User: How can an antibody grip a surface crowded with aspartates and glutamates, with only a few hydrophobic side chains among them? The target is acyl carrier protein from Nocardia terpenica.

Target sequence: MNESTAADLHAQVRKIVAAVLDIDETELTDESSFIDDFDADSLQVIEMFSRFEKFLGVKVPNEDEVEMDNLPQAYALVAAHRHEVVNA

Starting Fv, numbered sequentially along each chain: VH: EVQLVQSGAEVKKPGSSVKVSCKASGGTFSRSTISWVRQAPGQGLEWMGGYKIVRGTPNYAQKFQGRVTITADESTSTAYMELSSLRSEDTAVYYCARGELEVFGGLYFNKGYFEYWGQGTLVTVSS VL: DIQMTQSPSSLSASVGDRVTITCRASQSTSKKLNWYQQKPGKAPKLLIYDTSSLQSGVPSRFSGSGSGTDFTLTISSLQPEDFATYYCQQKHRRVYTFGQGTKLEIK

The predicted pose of the binder on its target:
Amino acid sequence: MNESTAADLHAQVRKIVAAVLDIDETELTDESSFIDDFDADSLQVIEMFSRFEKFLGVKVPNEDEVEMDNLPQAYALVAAHRHEVVNA
Amino acid sequence: EVQLVQSGAEVKKPGSSVKVSCKASGGTFSRSTISWVRQAPGQGLEWMGGYKIVRGTPNYAQKFQGRVTITADESTSTAYMELSSLRSEDTAVYYCARGELEVFGGLYFNKGYFEYWGQGTLVTVSS
Amino acid sequence: DIQMTQSPSSLSASVGDRVTITCRASQSTSKKLNWYQQKPGKAPKLLIYDTSSLQSGVPSRFSGSGSGTDFTLTISSLQPEDFATYYCQQKHRRVYTFGQGTKLEIK
């Protein structure tokens, strides 16, 4: 696996999440809960998915059925669905 | 309909502990938070801590960290608050308060407010 | 932690009056400011959630507004049953905070 490509994707995800939550990136850790630590609401989570599509070219299907409450979950979702938008 | 029924009034000596129960009926207990809010005579409301039932995780106000323990038993739909090392200034009415959770994407979002309240439990700490 | 300061601490008003109570947060956090009513010897009752949404069963004479750090509860035409203490409340991160309360008394 290309380690530098994964690191670049993770950095972009972190920037999007921090921007949507209106926090500094340094407040985010892999252990942070978007809901419990930063009071994320469902509209903010939906906004994260929208920005993943707009800025990363990644459309996560069935957003209302997938769990995304921390950075590792966001990383995994974005990584798993990268190719679905690039081919459009 | 959601109802919260608390255990009865308590009279305690300084240095002891008190444990107050809050039995919930109606609704889905696991899709809620149970918080404890106290009110000293003639004073305002003071949040002590809460418990997110589905996660099994307590969260305490800094003022009470180390003295308060909040737990829940899903099988009986009952939450508990135990306050230790009691002092006379702990004399208050103790309320349990229920906040509902919104579900989206398999996640449980805090609404940030308390829709249902117990009747209150007076705890008197005197020598 | 944020701090919530209500204004005024108490007021006297007559039935039929328009009453305004304010709540100021020590920093801008969210628009999830809530209002409760409490009568003597009773538990608090939720009136307004998320700044301006009326809880079920609450009369339409109650309204809420605000943003940033400044929030307002308004009673458009005061009724005898409205004499009570009112609290604002907000959750920020992991902490719930109440204002100190505003006692509304009959004049």
């Amino acid at each position: 696996m290309n380690e530098s490509t994964a690191a670049d994707l993770h950095a972009q995800v972190r920037k999007i999440v921090a921007a949507v939550l209106d926090i500094d990136e340094t407040e985010l850790t892999d252990e942070s809960s978007f809901i419990d630590d930063f009071d994320a609401d469902s509209l903010q989570v939906i906004e994260m998915f929208s920005r993943f599509e707009k800025f990363l070219g990644v459309k996560v299907p069935n957003e209302d059925e997938v769990e995304m409450d921390n950075l590792p979950q966001a990383y995994a979702l974005v990584a798993a669905h990268r190719h679905e938008v690039v081919n459009a | 309909e959601v109802q919260l029924v608390q255990s009865g009034a308590e009279v305690k000596k300084p240095g002891s502990s008190v444990k107050v129960s809050c039995k919930a009926s109606g609704g889905t207990f696991s899709r809620s938070t149970i918080s404890w809010v106290r009110q000293a005579p003639g004073q305002g409301l003071e949040w002590m801590g809460g418990y997110k039932i589905v996660r099994g995780t307590p969260n305490y106000a800094q003022k009470f960290q180390g003295r308060v323990t909040i737990t829940a038993d899903e099988s009986t739909s009952t939450a508990y608050m135990e306050l230790s090392s009691l002092r006379s200034e702990d004399t208050a009415v103790y309320y349990c308060a229920r906040g509902e959770l919104e579900v989206f994407g398999g996640l449980y979002f805090n609404k940030g407010y308390f829709e249902y309240w117990g009747q209150g439990t007076l705890v008197t700490v005197s020598s | 932690d944020i701090q919530m300061t209500q204004s005024p601490s108490s007021l006297s008003a007559s039935v039929g009056d328009r009453v305004t109570i304010t709540c100021r947060a020590s920093q801008s956090t969210s628009k999830k400011l809530n209002w409760y009513q409490q009568k003597p010897g009773k538990a608090p009752k939720l009136l307004i959630y998320d700044t301006s949404s009326l809880q079920s069963g609450v009369p339409s004479r109650f309204s809420g507004s605000g943003s940033g750090t400044d929030f307002t509860l308004t009673i458009s035409s005061l009724q005898p049953e409205d004499f009570a203490t009112y609290y604002c409340q907000q959750k920020h991160r992991r902490v719930y905070t109440f204002g100190q309360g505003t006692k509304l008394e009959i004049k």

Reply: Burying carboxylates costs them their water, so they generally need charged or hydrogen-bonding partners, while nonpolar patches need a close fit. All structures and binding effects here are computed, and none has been checked by experiment.

User: VH Tyr108, in CDR-H3, grazes the target's Ile35. How does Tyr108→Phe alter recognition?

Reply: Predicted recognition is unchanged. Phe grazes Ile35 too, so the hydroxyl seems to contribute little. The starting design stays.

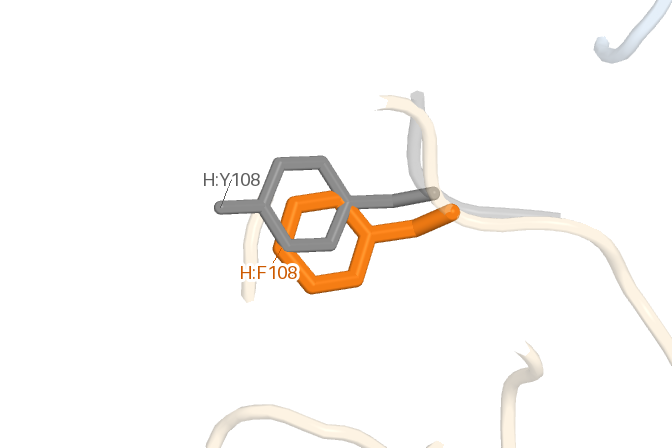
VH Tyr108→Phe, with no target residue near enough to draw; close-ups show the old side chain gray, the new orange and target residues blue. Dashes in these pictures mark polar contacts in a single prediction; the description keeps to bonds found in a majority of the models.

User: VH Phe109, in the same loop, rests against the target's Ile35, Ala40, Asp41, Ser42 and Val45. Is Phe109→Gln an upgrade?

Reply: No, it's a large predicted downgrade, with no reliable binding arrangement. A flexible amide probably cannot replace a ring on this partly hydrophobic patch.

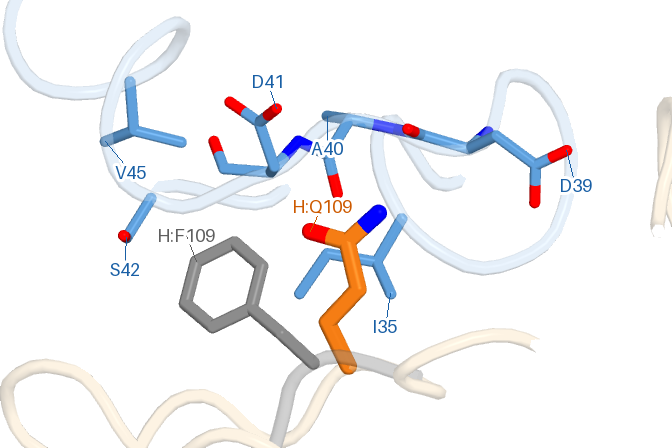
VH Phe109→Gln, laid onto the earlier pose, with target Ile35, Ala40 and Val45.

User: VH Gly105, also in CDR-H3, forms a backbone hydrogen bond with the target's Asp64. Tell me whether Gly105→Asn leaves binding better or worse.

Reply: Neither; modelled binding looks about equal. Asn hydrogen-bonds to the backbone of the target's Glu63 and Val66 and leans on Asp64, which VH Phe104 stops touching. The gains and losses may cancel, and Gly stays.

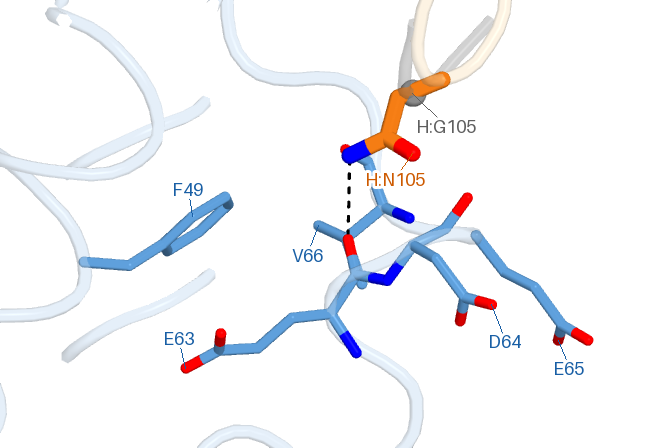
VH Gly105→Asn beside target Glu63, Asp64 and Val66.

User: VH Asn110, in CDR-H3, has no lasting contact with the target. What does Asn110→Val do to affinity?

Reply: It leaves predicted affinity alone. Val only brushes the target's Ile35, probably too lightly to matter.

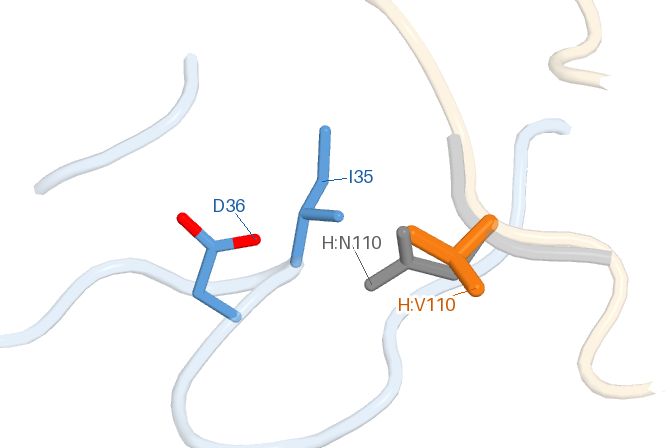
VH Asn110→Val near target Ile35 and Asp36.

User: Back to VH Phe109, on the target's patch around Ile35 and Val45. Does Phe109→Ser do anything to binding?

Reply: Yes, it greatly weakens predicted binding, and the complex has no dependable pose. Small, polar Ser presumably leaves the patch uncovered.

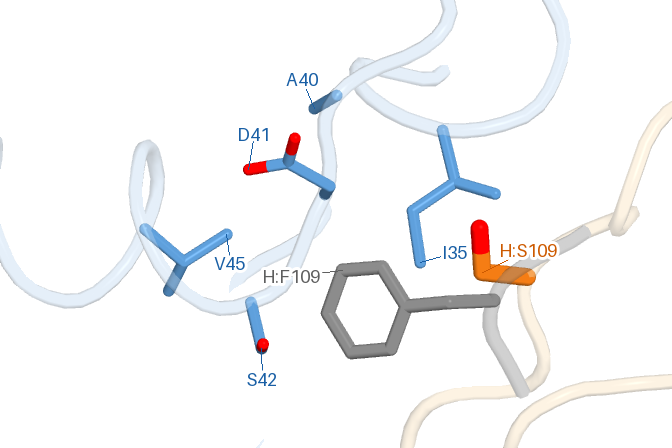
VH Phe109→Ser with target Ile35, Ala40 and Val45.

User: VH Thr33, in CDR-H1, makes no consistent target contact. How does Thr33→Val alter recognition?

Reply: Modelled recognition stays the same. Val doesn't engage the target either, so trading a hydroxyl for a methyl likely goes unnoticed.

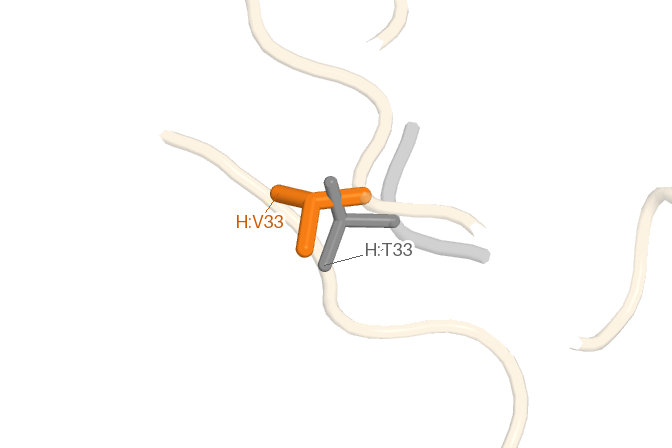
VH Thr33→Val, with no target residue close enough to draw.

User: Is VH Phe109→Asn, replacing the ring that lies over the target's Ile35 and Val45, an upgrade?

Reply: No, it's a steep predicted downgrade, again without a trustworthy pose. Gln, Ser and Asn all give up both bulk and hydrophobicity, so either loss could be responsible. Phe stays.

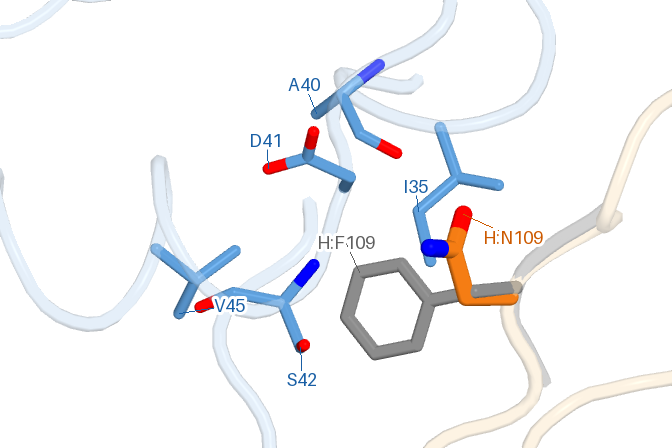
VH Phe109→Asn, laid onto the earlier pose, with target Ile35, Ala40 and Val45.

User: VL Arg94, in CDR-L3, forms a salt bridge with the target's Asp37. Does Arg94→Val leave binding better or worse?

Reply: Better, by prediction, making this the best design so far. Val loses the salt bridge and only skims the target's Asp36 and Asp39, but VL Ser30 and Lys31 gain hydrogen bonds to the target's Gln44. Val's own contacts don't explain the gain; a small shift in how VL sits might.

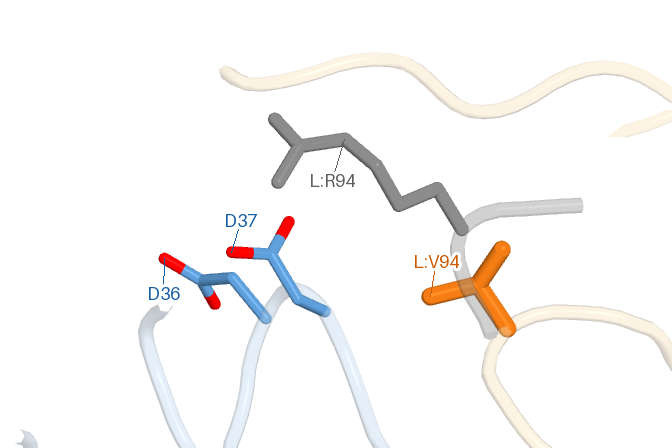
VL Arg94→Val near target Asp36 and Asp37.

User: In that design, VH Asn110 lightly touches the target's Asp39. What does Asn110→Ser do to affinity?

Reply: Computed affinity hardly moves. Ser makes no steady contact, and VL Ser30 loses its bond to the target's Gln44, suggesting that neither interaction is essential. Asn stays.

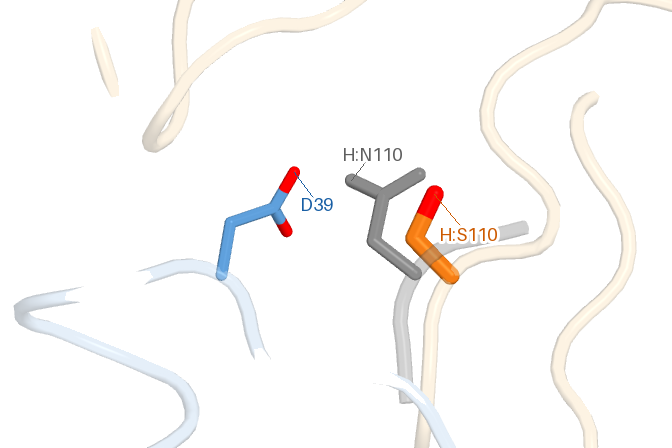
VH Asn110→Ser near target Asp39.

User: VH Gly105 still bonds to the backbone of the target's Asp64. Does Gly105→Lys do anything to binding?

Reply: Yes, it strengthens predicted binding, and joins VL Val94 in the best design so far. Lys hydrogen-bonds to the backbone of the target's Glu63, pairs backbone to backbone with Val66 and packs against that residue. Meanwhile VH Phe104 lets go of the target's Glu63 and Asp64, and VH Leu107 of Glu67.

Asn also reached the Glu63 and Val66 backbone, with no predicted benefit. The difference may be Lys's closer fit to Val66 or its positive charge beside an acidic loop, though no salt bridge appears.

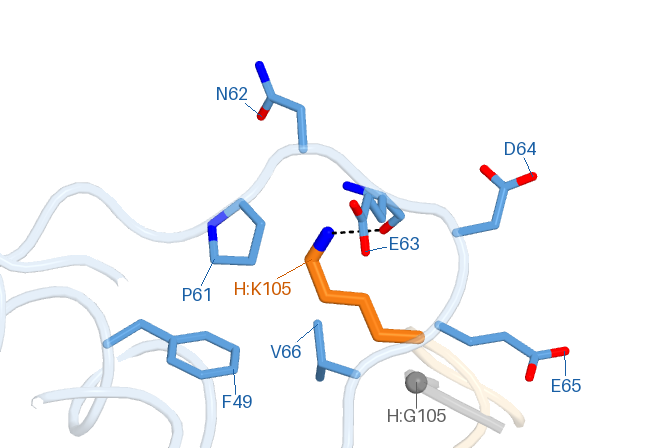
VH Gly105→Lys beside target Glu63, Asp64 and Val66.

User: VH Thr57, in CDR-H2, has no regular contact with the target. How does Thr57→Asp alter recognition?

Reply: Recognition is expected to be about the same. Asp also stays out of contact, perhaps why this acidic target tolerates it. VH Asn110 gains a hydrogen bond to the target's Asp36, and VL Arg93 gains contacts with Asp37 and Asp39, to no net effect. Thr stays.

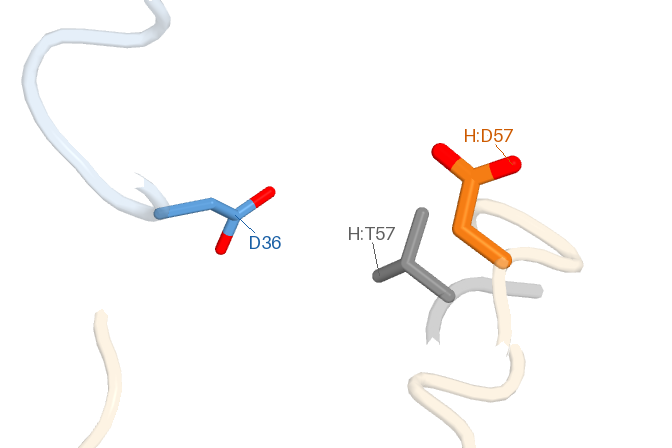
VH Thr57→Asp near target Asp36.

User: VH Phe104, in CDR-H3, sits against Ser42 and Ile46 on a target helix. Is Phe104→Leu an upgrade over the best design so far?

Reply: No, it's a major predicted downgrade. Leu touches the same residues and VH Leu107 regains the target's Glu67, but VH Lys105 loses its backbone bond and packing with the target's Val66. Hydrophobicity alone seems insufficient; the ring's size or flatness may hold its neighbour in position.

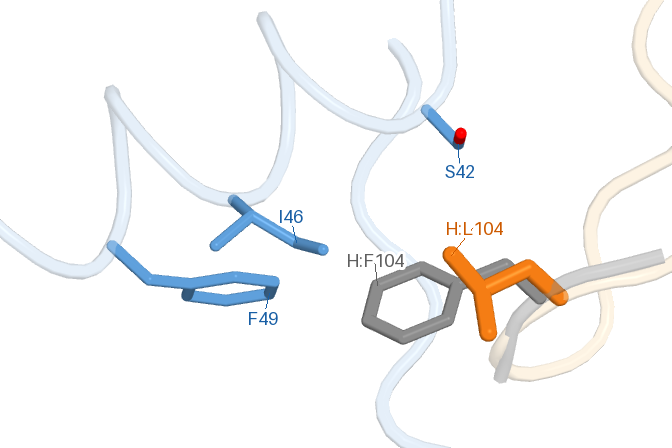
VH Phe104→Leu with target Ser42, Ile46 and Phe49.

User: Take the same ring, on the target's Ser42 and Ile46. Tell me whether VH Phe104→Pro leaves binding better or worse.

Reply: Far worse in the prediction, with no convincing pose. Pro removes the aromatic surface and restricts the backbone, which may distort the loop.

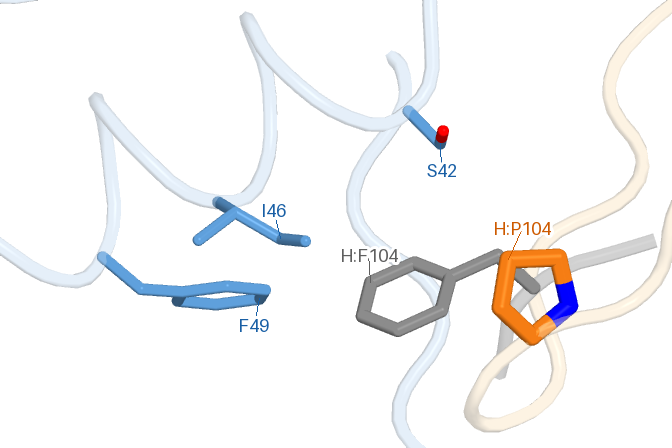
VH Phe104→Pro with target Ser42, Ile46 and Phe49.

User: VL Val94 now just grazes the target's Asp36. What does Val94→Arg do to affinity?

Reply: It raises predicted affinity, giving a new best design so far. Arg packs against the target's Asp36 and Asp37 and restores the Asp37 salt bridge. VL Lys32 gains a salt bridge to the target's Asp41, VL Arg93 meets Asp37 and VH Asn110 bonds to Asp36, while VL Lys31 loses a bond to the Asp39 backbone.

Val was favored while VH carried Gly105, and Arg is favored alongside Lys105. The preference may depend on how CDR-H3 seats the antibody, or partly reflect variability in the predictions.

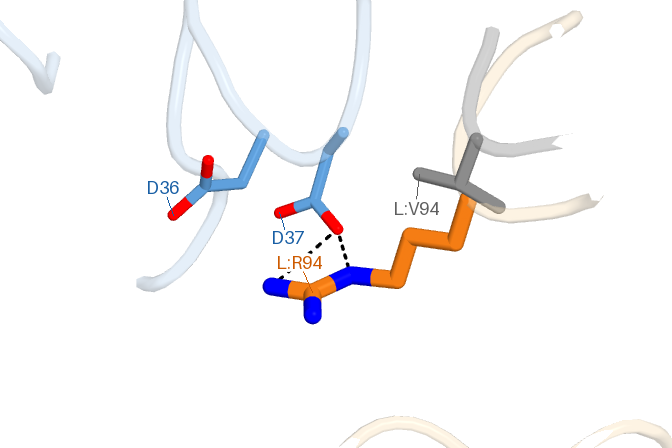
VL Val94→Arg beside target Asp36 and Asp37.

User: VH Phe104 still lies on the target's Ser42 and Ile46. Does Phe104→Thr do anything to binding?

Reply: Yes, it sharply weakens modelled binding. Thr keeps only Ser42. VH Lys105 shifts onto the target's Ile46 and forms a salt bridge with Glu63, giving up its backbone bonds and its packing on Val66. As with Leu, losing the ring seems to unseat its neighbour, and a new salt bridge doesn't compensate. Phe stays.

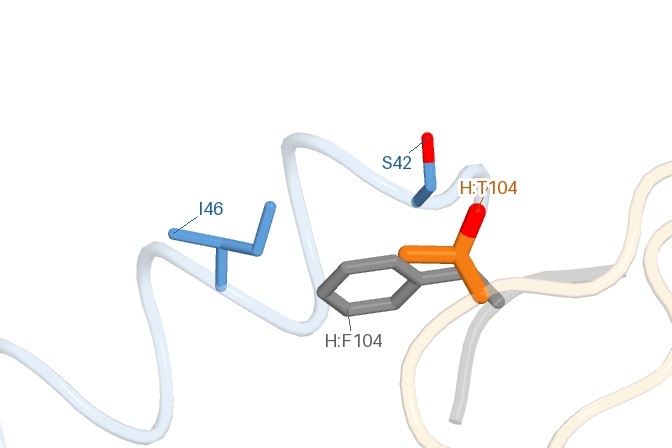
VH Phe104→Thr with target Ser42 and Ile46.

User: Which design comes out best, and what does this target want?

Reply: With VL Arg94 restored, the best design differs from the start by one mutation, VH Gly105→Lys. It is predicted to bind far better than the start, with a confidently modelled interface.

Final sequence: VH: EVQLVQSGAEVKKPGSSVKVSCKASGGTFSRSTISWVRQAPGQGLEWMGGYKIVRGTPNYAQKFQGRVTITADESTSTAYMELSSLRSEDTAVYYCARGELEVFKGLYFNKGYFEYWGQGTLVTVSS VL: DIQMTQSPSSLSASVGDRVTITCRASQSTSKKLNWYQQKPGKAPKLLIYDTSSLQSGVPSRFSGSGSGTDFTLTISSLQPEDFATYYCQQKHRRVYTFGQGTKLEIK

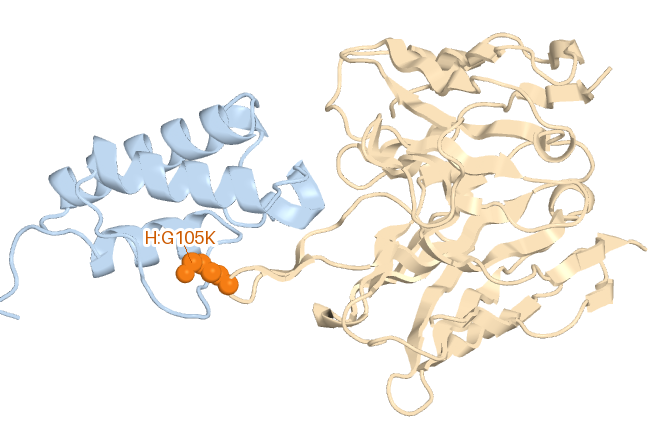
The final complex, target pale blue and binder pale orange, with the changed side chain, VH Lys105, as orange spheres.

The predictions favor two large, nonpolar rings in CDR-H3: VH Phe109 over the target's Ile35, Ala40 and Val45, and VH Phe104 against Ser42 and Ile46. They also favor Lys at VH 105, gripping the target's backbone at Glu63 and Val66.

Around that core, positive side chains meet the target's carboxylates. VH Lys52 pairs with Asp36 and VH Arg55 with Asp69, while VL Lys32, Lys91, Arg93 and Arg94 pair with Asp41, Asp39, Glu27 and Asp37, respectively. Of these, only Arg94 is varied, and its advantage appears to depend on context. VH 33, 57, 108 and 110 tolerate the mutations tried without predicted gain.

The predictions argue against smaller or polar replacements for either ring, even Leu at VH 104, and against assuming that one more salt bridge will make up for lost packing.